Side-chain swaps in a nanobody against a Xenorhabdus cupin

The target is a cupin from Xenorhabdus, possibly one domain of the protein: MNRCPFHNHHSADELFFILEGNGTYRFGSNELSIEKGDVVSAPAGGQETAHQIINTGSVPLRYLAISTNVSADVIEYPDSGKFQSVLKQQDGK

The starting nanobody, numbered sequentially along its chain, is: QVQLQESGGGLVAAGGSLRLSCAASGNISSLDFMGWYRQAPGKERELVASIFRPGVTEYADSVKGRFTISRDNAKNTVYLAMASLKPEDTAVYYCAAFRFSGPFTVGALEKIIDYWGQGTQVTVSS

Modelled complex:
């Protein structure tokens, strides 16, 4: 896994298209198997919307991440208790 | 509201080529996904080719190297160029599109598609 740890966004919704490989999607207290062709999403919210993509397969897990366009967000990392504030300068794409 | 209309289907001999077009009534540059699905008689509908907003394309293994998806934002049109056609490619081909506007249930991409075309028949004779 070369992505962020278990986290949630307080403003942005996120969407993940699984392009190659297989793995596990953690969402809140649940885990789901994911594979090529699956789409998963995480709504904005508290720790109940926290999520993580984990490569539990034997090949690289490739995915495309897309989020709603927000000007500011707070990212929470439930495992550490840390928060990160983000101001986005959307590049128009 | 986006409306999708396919064209370019027909009957073609094995080994031949076709180009499908999917004309959209709205601006396709804001769509996060556009793609082509197909459904053969007695089979489930399957994703054949995908083009994502950042310009990433993906293909089903069964068509990789033979089919090419592309988009022309100026014409609001997505194309599927199909070469080296086989009888197994016989199906109704559907244009599909999705725009992410908020959270939804997790699952297969097909279940979250917002816009479907009417379908165009492709028949490959042996």
């Amino acid at each position: 896994m070369n992505r962020c740890p278990f986290h949630n966004h307080h403003s942005a919704d996120e969407l993940f298209f699984i392009l190659e490989g297989n793995g596990t999607y953690r969402f809140g207290s649940n885990e789901l198997s994911i594979e090529k062709g699956d789409v998963v999403s995480a709504p904005a919210g508290g720790q109940e919307t926290a999520h993580q993509i984990i490569n539990t397969g034997s090949v690289p897990l490739r995915y495309l991440a897309i989020s709603t366009n927000v000007s500011a967000d707070v990212i929470e990392y439930p495992d550490s208790g840390k928060f990160q504030s983000v101001l986005k300068q959307q590049d128009g794409k | 509201q986006v409306q999708l209309q396919e064209s370019g289907g027909g009957l073609v001999a094995a080994g031949g080529s076709l180009r499908l077009s999917c004309a959209a009534s709205g601006n396709i540059s804001s769509l996060d996904f556009m793609g082509w699905y197909r459904q053969a008689p007695g089979k489930e509908r399957e994703l054949v080719a995908s083009i994502f907003r950042p310009g990433v394309t993906e293909y089903a293994d069964s068509v990789k190297g033979r089919f090419t998806i592309s988009r022309d934002n100026a014409k609001n049109t997505v194309y599927l160029a199909m070469a080296s056609l086989k009888p197994e490619d016989t199906a109704v081909y559907y244009c599909a599109a999705f725009r992410f506007s908020g959270p939804f249930t997790v699952g297969a991409l097909e279940k979250i598609i917002d816009y479907w075309g009417q379908g165009t028949q492709v028949t490959v004779s042996s």

All structures and outcomes here are computed predictions, and none has been measured.

The first round makes two swaps in the nanobody's CDR3, V106F and A108S. V106 rests on target L32 and V40, while A108 only grazes target G37 and D38. The pair is predicted to be highly advantageous and becomes the template, the best design so far, on which further swaps are made. F106 keeps valine's partners, S108 remains marginal, and the backbone of neighboring T105 gains a hydrogen bond to that of target S41. The larger ring plausibly covers the nonpolar patch better, though the swaps are not tested separately.

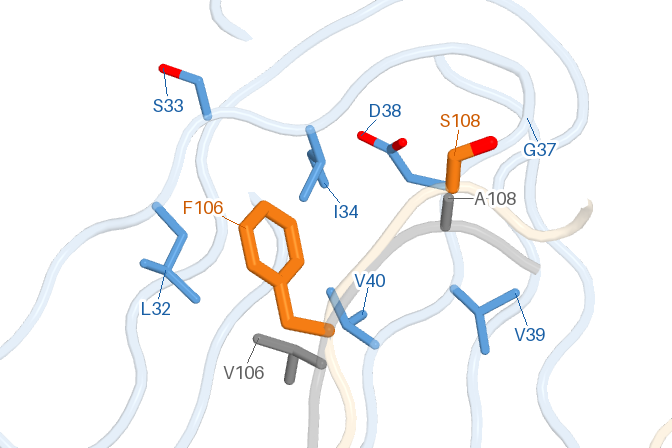
V106F and A108S beside target L32, G37, D38 and V40, with old side chains gray, new ones orange and target residues blue. Throughout, dashed lines are the polar contacts of just the one model drawn; only those that persist from model to model count as bonds in the text.

Round two tries I112L, at a CDR3 position that leans on target V39. The change is predicted to be damaging, and the template stands. Leucine still reaches V39, but binder F52 loses target L19 and binder F98 loses target L15, while other contacts form. Moving the side chain's branch point may disturb the surrounding packing.

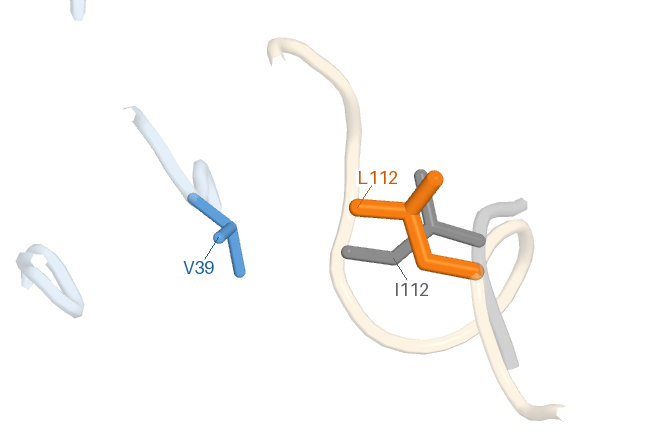
I112L beside target V39.

In round three, F98L replaces a CDR3 ring lying against target L15 and F17. This swap is predicted to be damaging and is dropped. L98 makes no lasting contact, and binder F33 also loses target F17. Leucine is hydrophobic but probably too short to stand in for the ring.

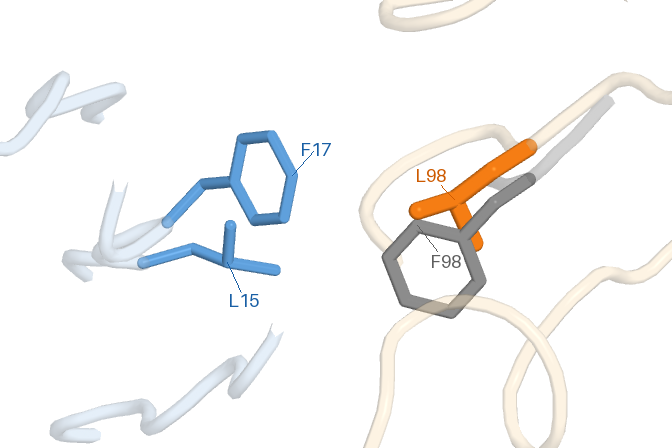
F98L with target L15 and F17.

Round four combines G107W and L109T. The backbone of G107 hydrogen-bonds to that of target V39, while L109 bonds likewise to target G37 and lays its side chain on V39. Together they are predicted to be severely damaging, and neither is kept. No reliable binding arrangement emerges. Tryptophan may crowd the closely paired backbones, or threonine may cover V39 poorly.

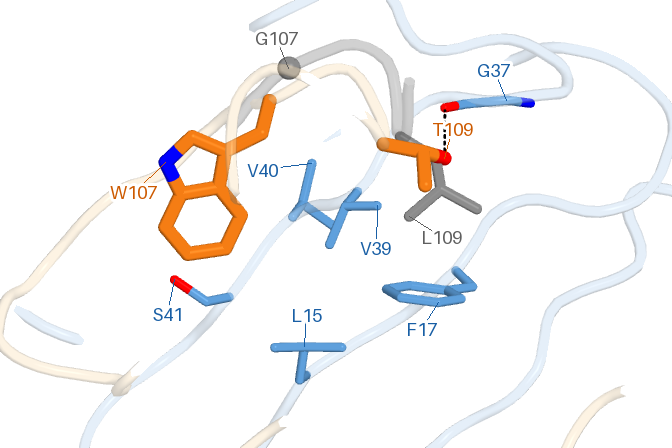
G107W and L109T near target G37, V39 and V40.

F98Y and S108A make up round five. F98 sits on target L15 and F17, and S108 skims target G37 and D38. Predicted to be advantageous, this combination becomes the template. Y98 retains the ring's contacts and the restored alanine stays peripheral, so the contacts do not explain the gain, and neither swap can claim it alone. The result does suggest that serine was dispensable in round one.

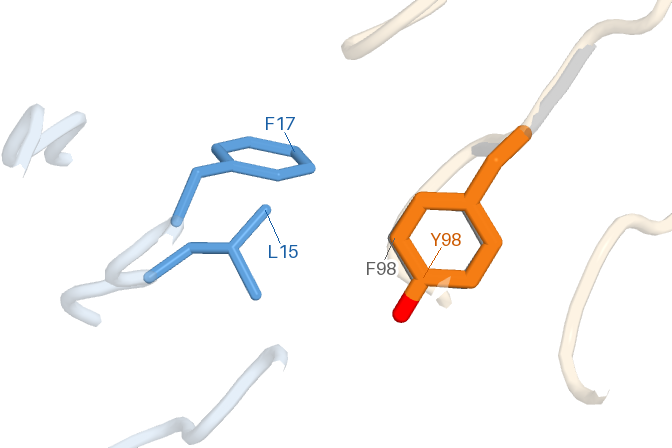
F98Y with target L15 and F17.

Round six reverses a CDR3 charge with K111D, where lysine has no persistent contact with the target. The swap is predicted to be tolerated, leaving the design about level, and the template keeps K111. Aspartate finds no partner either, which probably explains why the charge matters little.

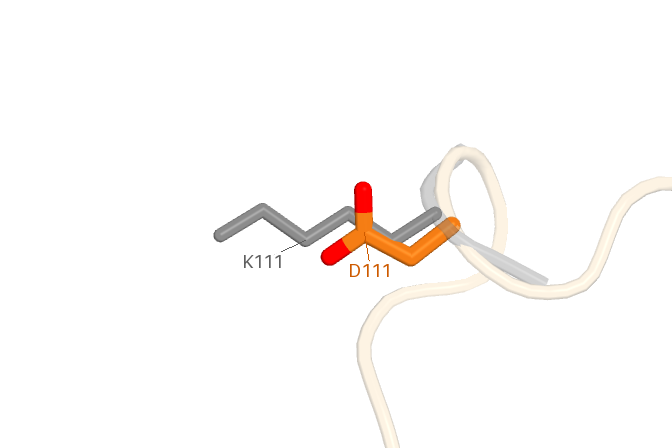
K111D, with no target residue near enough to be drawn.

Round seven introduces F100I in CDR3, where the ring touches target D13, L15 and S41. Here the prediction is severely damaging, so F100 stays. The variant has no dependable placement on the target. A shorter, branched side chain presumably cannot span the surface that the flat ring covers.

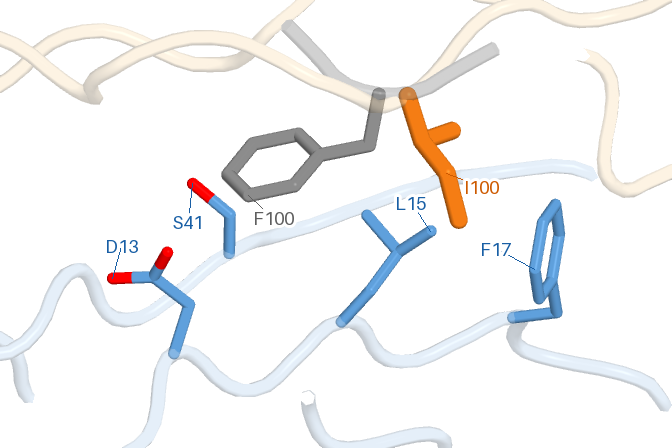
F100I overlaid on the template's pose, with target D13, L15, F17 and S41.

Round eight turns to CDR2 with F52G. F52 nestles against target F17, L19 and L64. Removing its side chain is predicted to be severely damaging, and the template is unchanged. The complex no longer takes a well-defined form, probably because glycine leaves this hydrophobic cluster uncovered and loosens the loop.

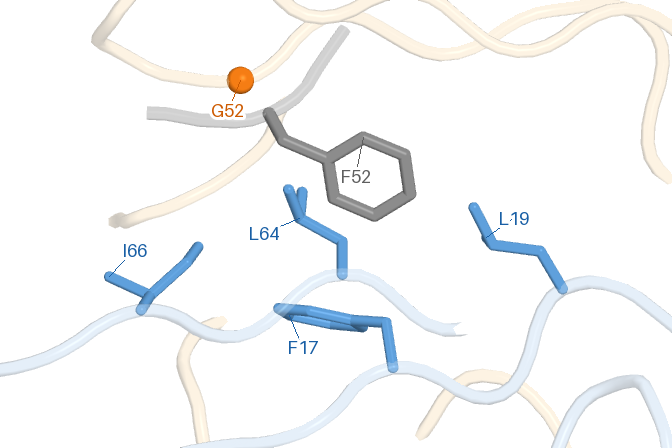
F52G overlaid on the template's pose, with target F17, L19, L64 and I66.

Round nine pairs F100V with G107E. F100 contacts target D13, L15 and S41, and G107 pairs with the backbone of target V39. The two are set aside, as the prediction is severely damaging. No convincing complex forms. Valine likely shares isoleucine's shortcoming at position 100, so the result says little about glutamate at 107.

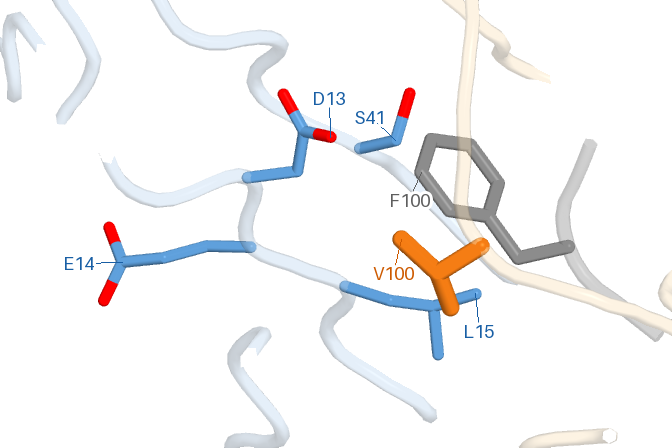
F100V with target D13, E14, L15 and S41.

In round ten, the swaps are F104L and F106V, both in CDR3. F104 touches target F27, L32, S41 and P43, and F106 lies on target L32 and V40. This pair is predicted to be severely damaging and is not adopted. L104 holds only F27, whereas V106 keeps the ring's partners, and contacts shift as far away as CDR1 and CDR2. The shrunken footprint at 104 is a likely cause, but returning to valine at 106 may contribute.

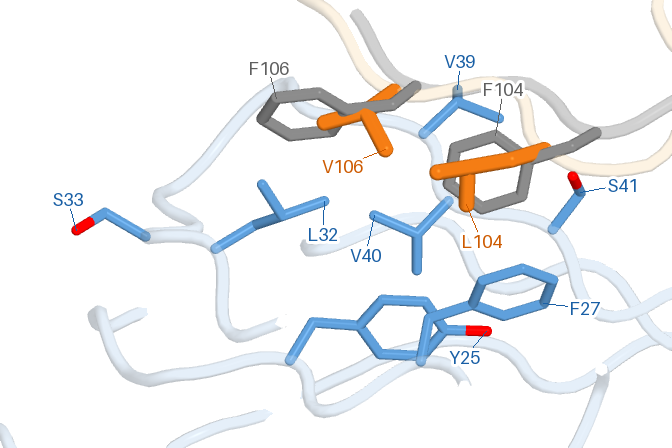
F104L and F106V among target Y25, F27, L32, V40 and S41.

Round eleven tests E58F in CDR2. The glutamate rests on target L19 and forms a salt bridge with target R62. The swap is predicted to be severely damaging, and E58 remains. F58 touches L19 and F17 but gives up the salt bridge, while binder F33 loses F17 and binder F52 loses L19. The added ring seems to compete with existing packing as well as removing a charge pair.

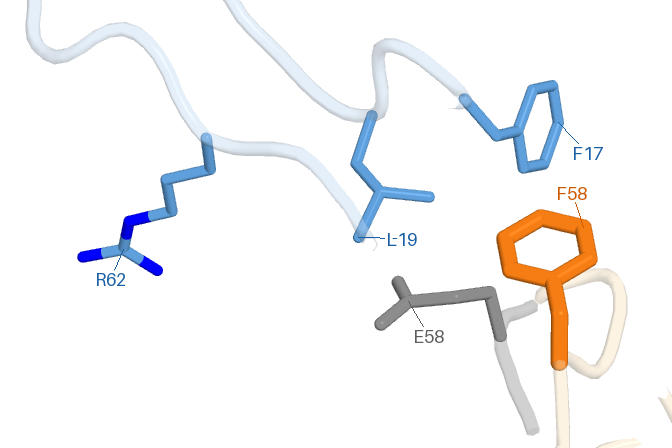
E58F with target F17, L19 and R62.

Round twelve makes T105V, at a CDR3 residue whose backbone hydrogen-bonds to target S41. Valine is predicted to be advantageous and enters the template. The hydrogen bonds persist, and the side chain now also packs against S41. Exchanging a hydroxyl for a methyl preserves the branched shape that suits an extended backbone, and probably gives a better nonpolar fit.

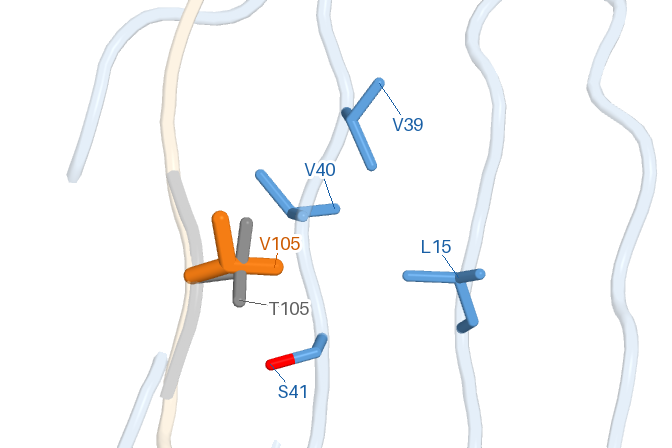
T105V beside target L15, V39, V40 and S41.

Round thirteen brings F104M and F106D. F104 lies against target F27, L32, S41 and P43, while F106 now covers target L32, I34 and V40. The prediction for the pair is severely damaging, and both rings are retained. The variant finds no trustworthy position on the target. Burying aspartate among nonpolar residues should be costly, and flexible methionine may replace a ring poorly, but their effects cannot be separated.

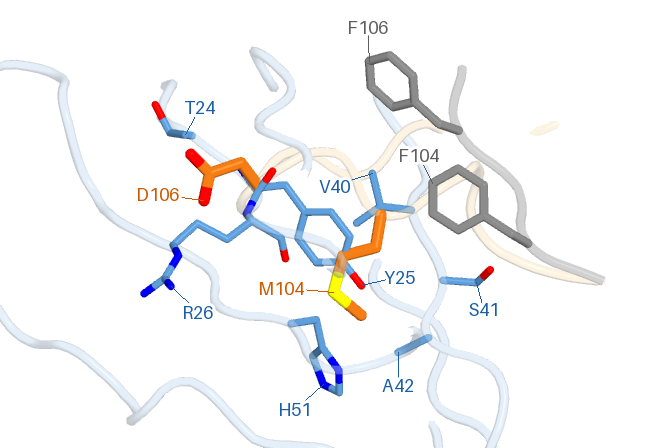
F104M and F106D overlaid on the template's pose, near target Y25, V40, S41 and A42.

Round fourteen joins P54I in CDR2 with I112Y in CDR3. P54 contacts target L64 and I66, and I112 contacts target V39. The combination is predicted to be severely damaging and goes no further. How the variant would sit is unresolved. Losing proline could reshape CDR2, or tyrosine could be too bulky at a position sensitive even to leucine.

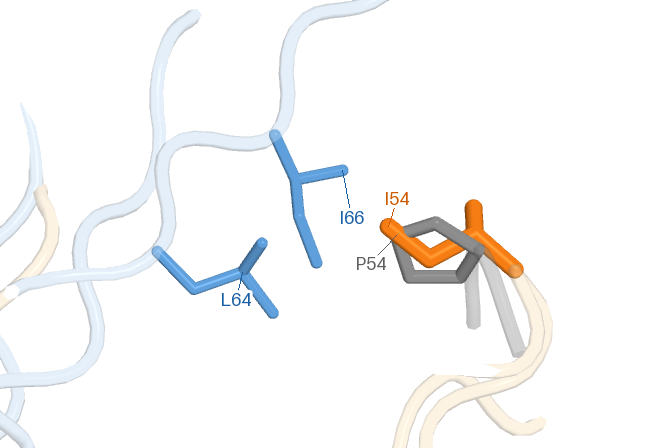
P54I overlaid on the template's pose, with target L64 and I66.

Round fifteen applies F52R and F104Q. F52 covers target F17, L19 and L64, and F104 meets target F27, L32, S41 and P43. These swaps, predicted to be severely damaging, are discarded. No credible binding geometry results. Each puts a polar group against a largely hydrophobic surface, so either could be responsible.

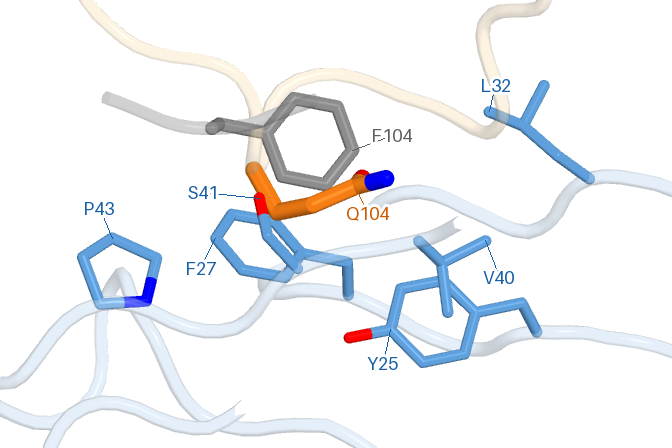
F104Q with target Y25, F27, L32, S41 and P43.

Round sixteen tries E58Y, again replacing the residue that touches target L19 and pairs with target R62. Tyrosine is predicted to be damaging, and the template keeps glutamate. Y58 holds L19 without the salt bridge, and binder D32 and F33 both lose target F17. Both aromatic replacements forfeit the charge pair, which suggests that it matters more than added bulk.

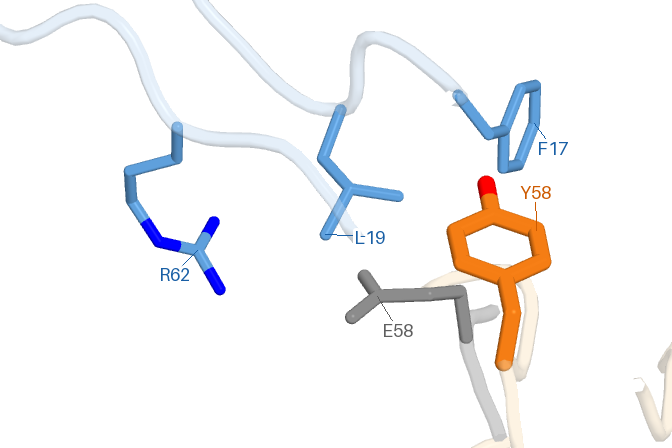
E58Y with target F17, L19 and R62.

Round seventeen adds a hydroxyl through F52Y, on the ring that contacts target F17, L19 and L64. The swap is predicted to be severely damaging, and F52 is kept. The variant has no reliable docking position. Together with the glycine and arginine variants, this suggests a snug, nonpolar site that needs filling but cannot accommodate a polar tip.

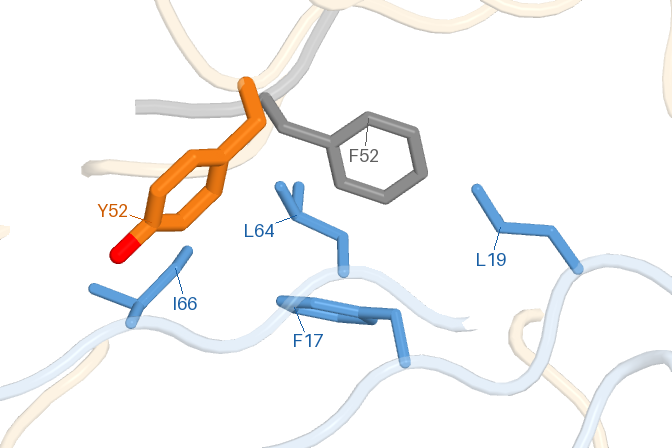
F52Y overlaid on the template's pose, with target F17, L19, L64 and I66.

The best design overall is the template from round twelve, carrying F98Y, T105V and V106F, with position 108 back at alanine. It is predicted to be far better than the start, although its modelled interface is only moderately confident.

Its sequence is: QVQLQESGGGLVAAGGSLRLSCAASGNISSLDFMGWYRQAPGKERELVASIFRPGVTEYADSVKGRFTISRDNAKNTVYLAMASLKPEDTAVYYCAAYRFSGPFVFGALEKIIDYWGQGTQVTVSS

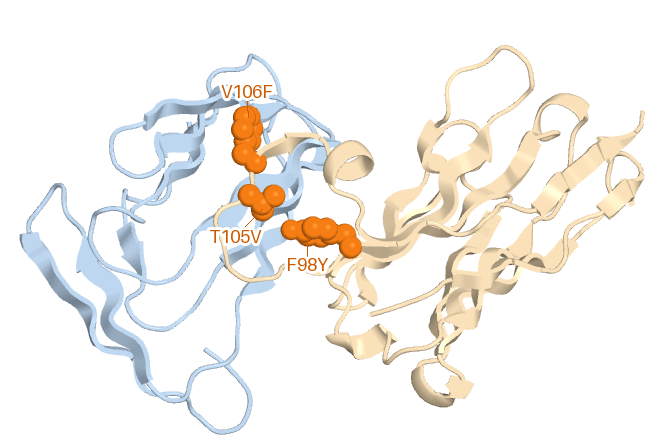
The whole final complex, with the target pale blue, the nanobody pale orange and side chains that differ from the start as orange spheres.

The predictions favor a binder that covers this target's hydrophobic strands with aromatic rings. In the nanobody, that means phenylalanine at 52 over target F17, L19 and L64, tyrosine or phenylalanine at 98 against target F17, and phenylalanine at 100 over target D13, L15 and S41. Phenylalanines at 104 and 106, covering target F27, L32, I34, V40 and P43, are also favored, though that evidence comes from paired swaps.

They also favor CDR3 backbone bonds from positions 105, 107 and 109 to target S41, V39 and G37, with valine at 105 and with G107 and L109 left in place. Glutamate at 58 suits target R62, isoleucine at 112 suits target V39, and no tested change improves on P54. Positions 108 and 111 appear to matter little. The changes to avoid, on these predictions, are shrinking the contact rings, putting polar groups into the nonpolar patches at 52, 104 or 106, and trading the salt bridge for an aromatic side chain.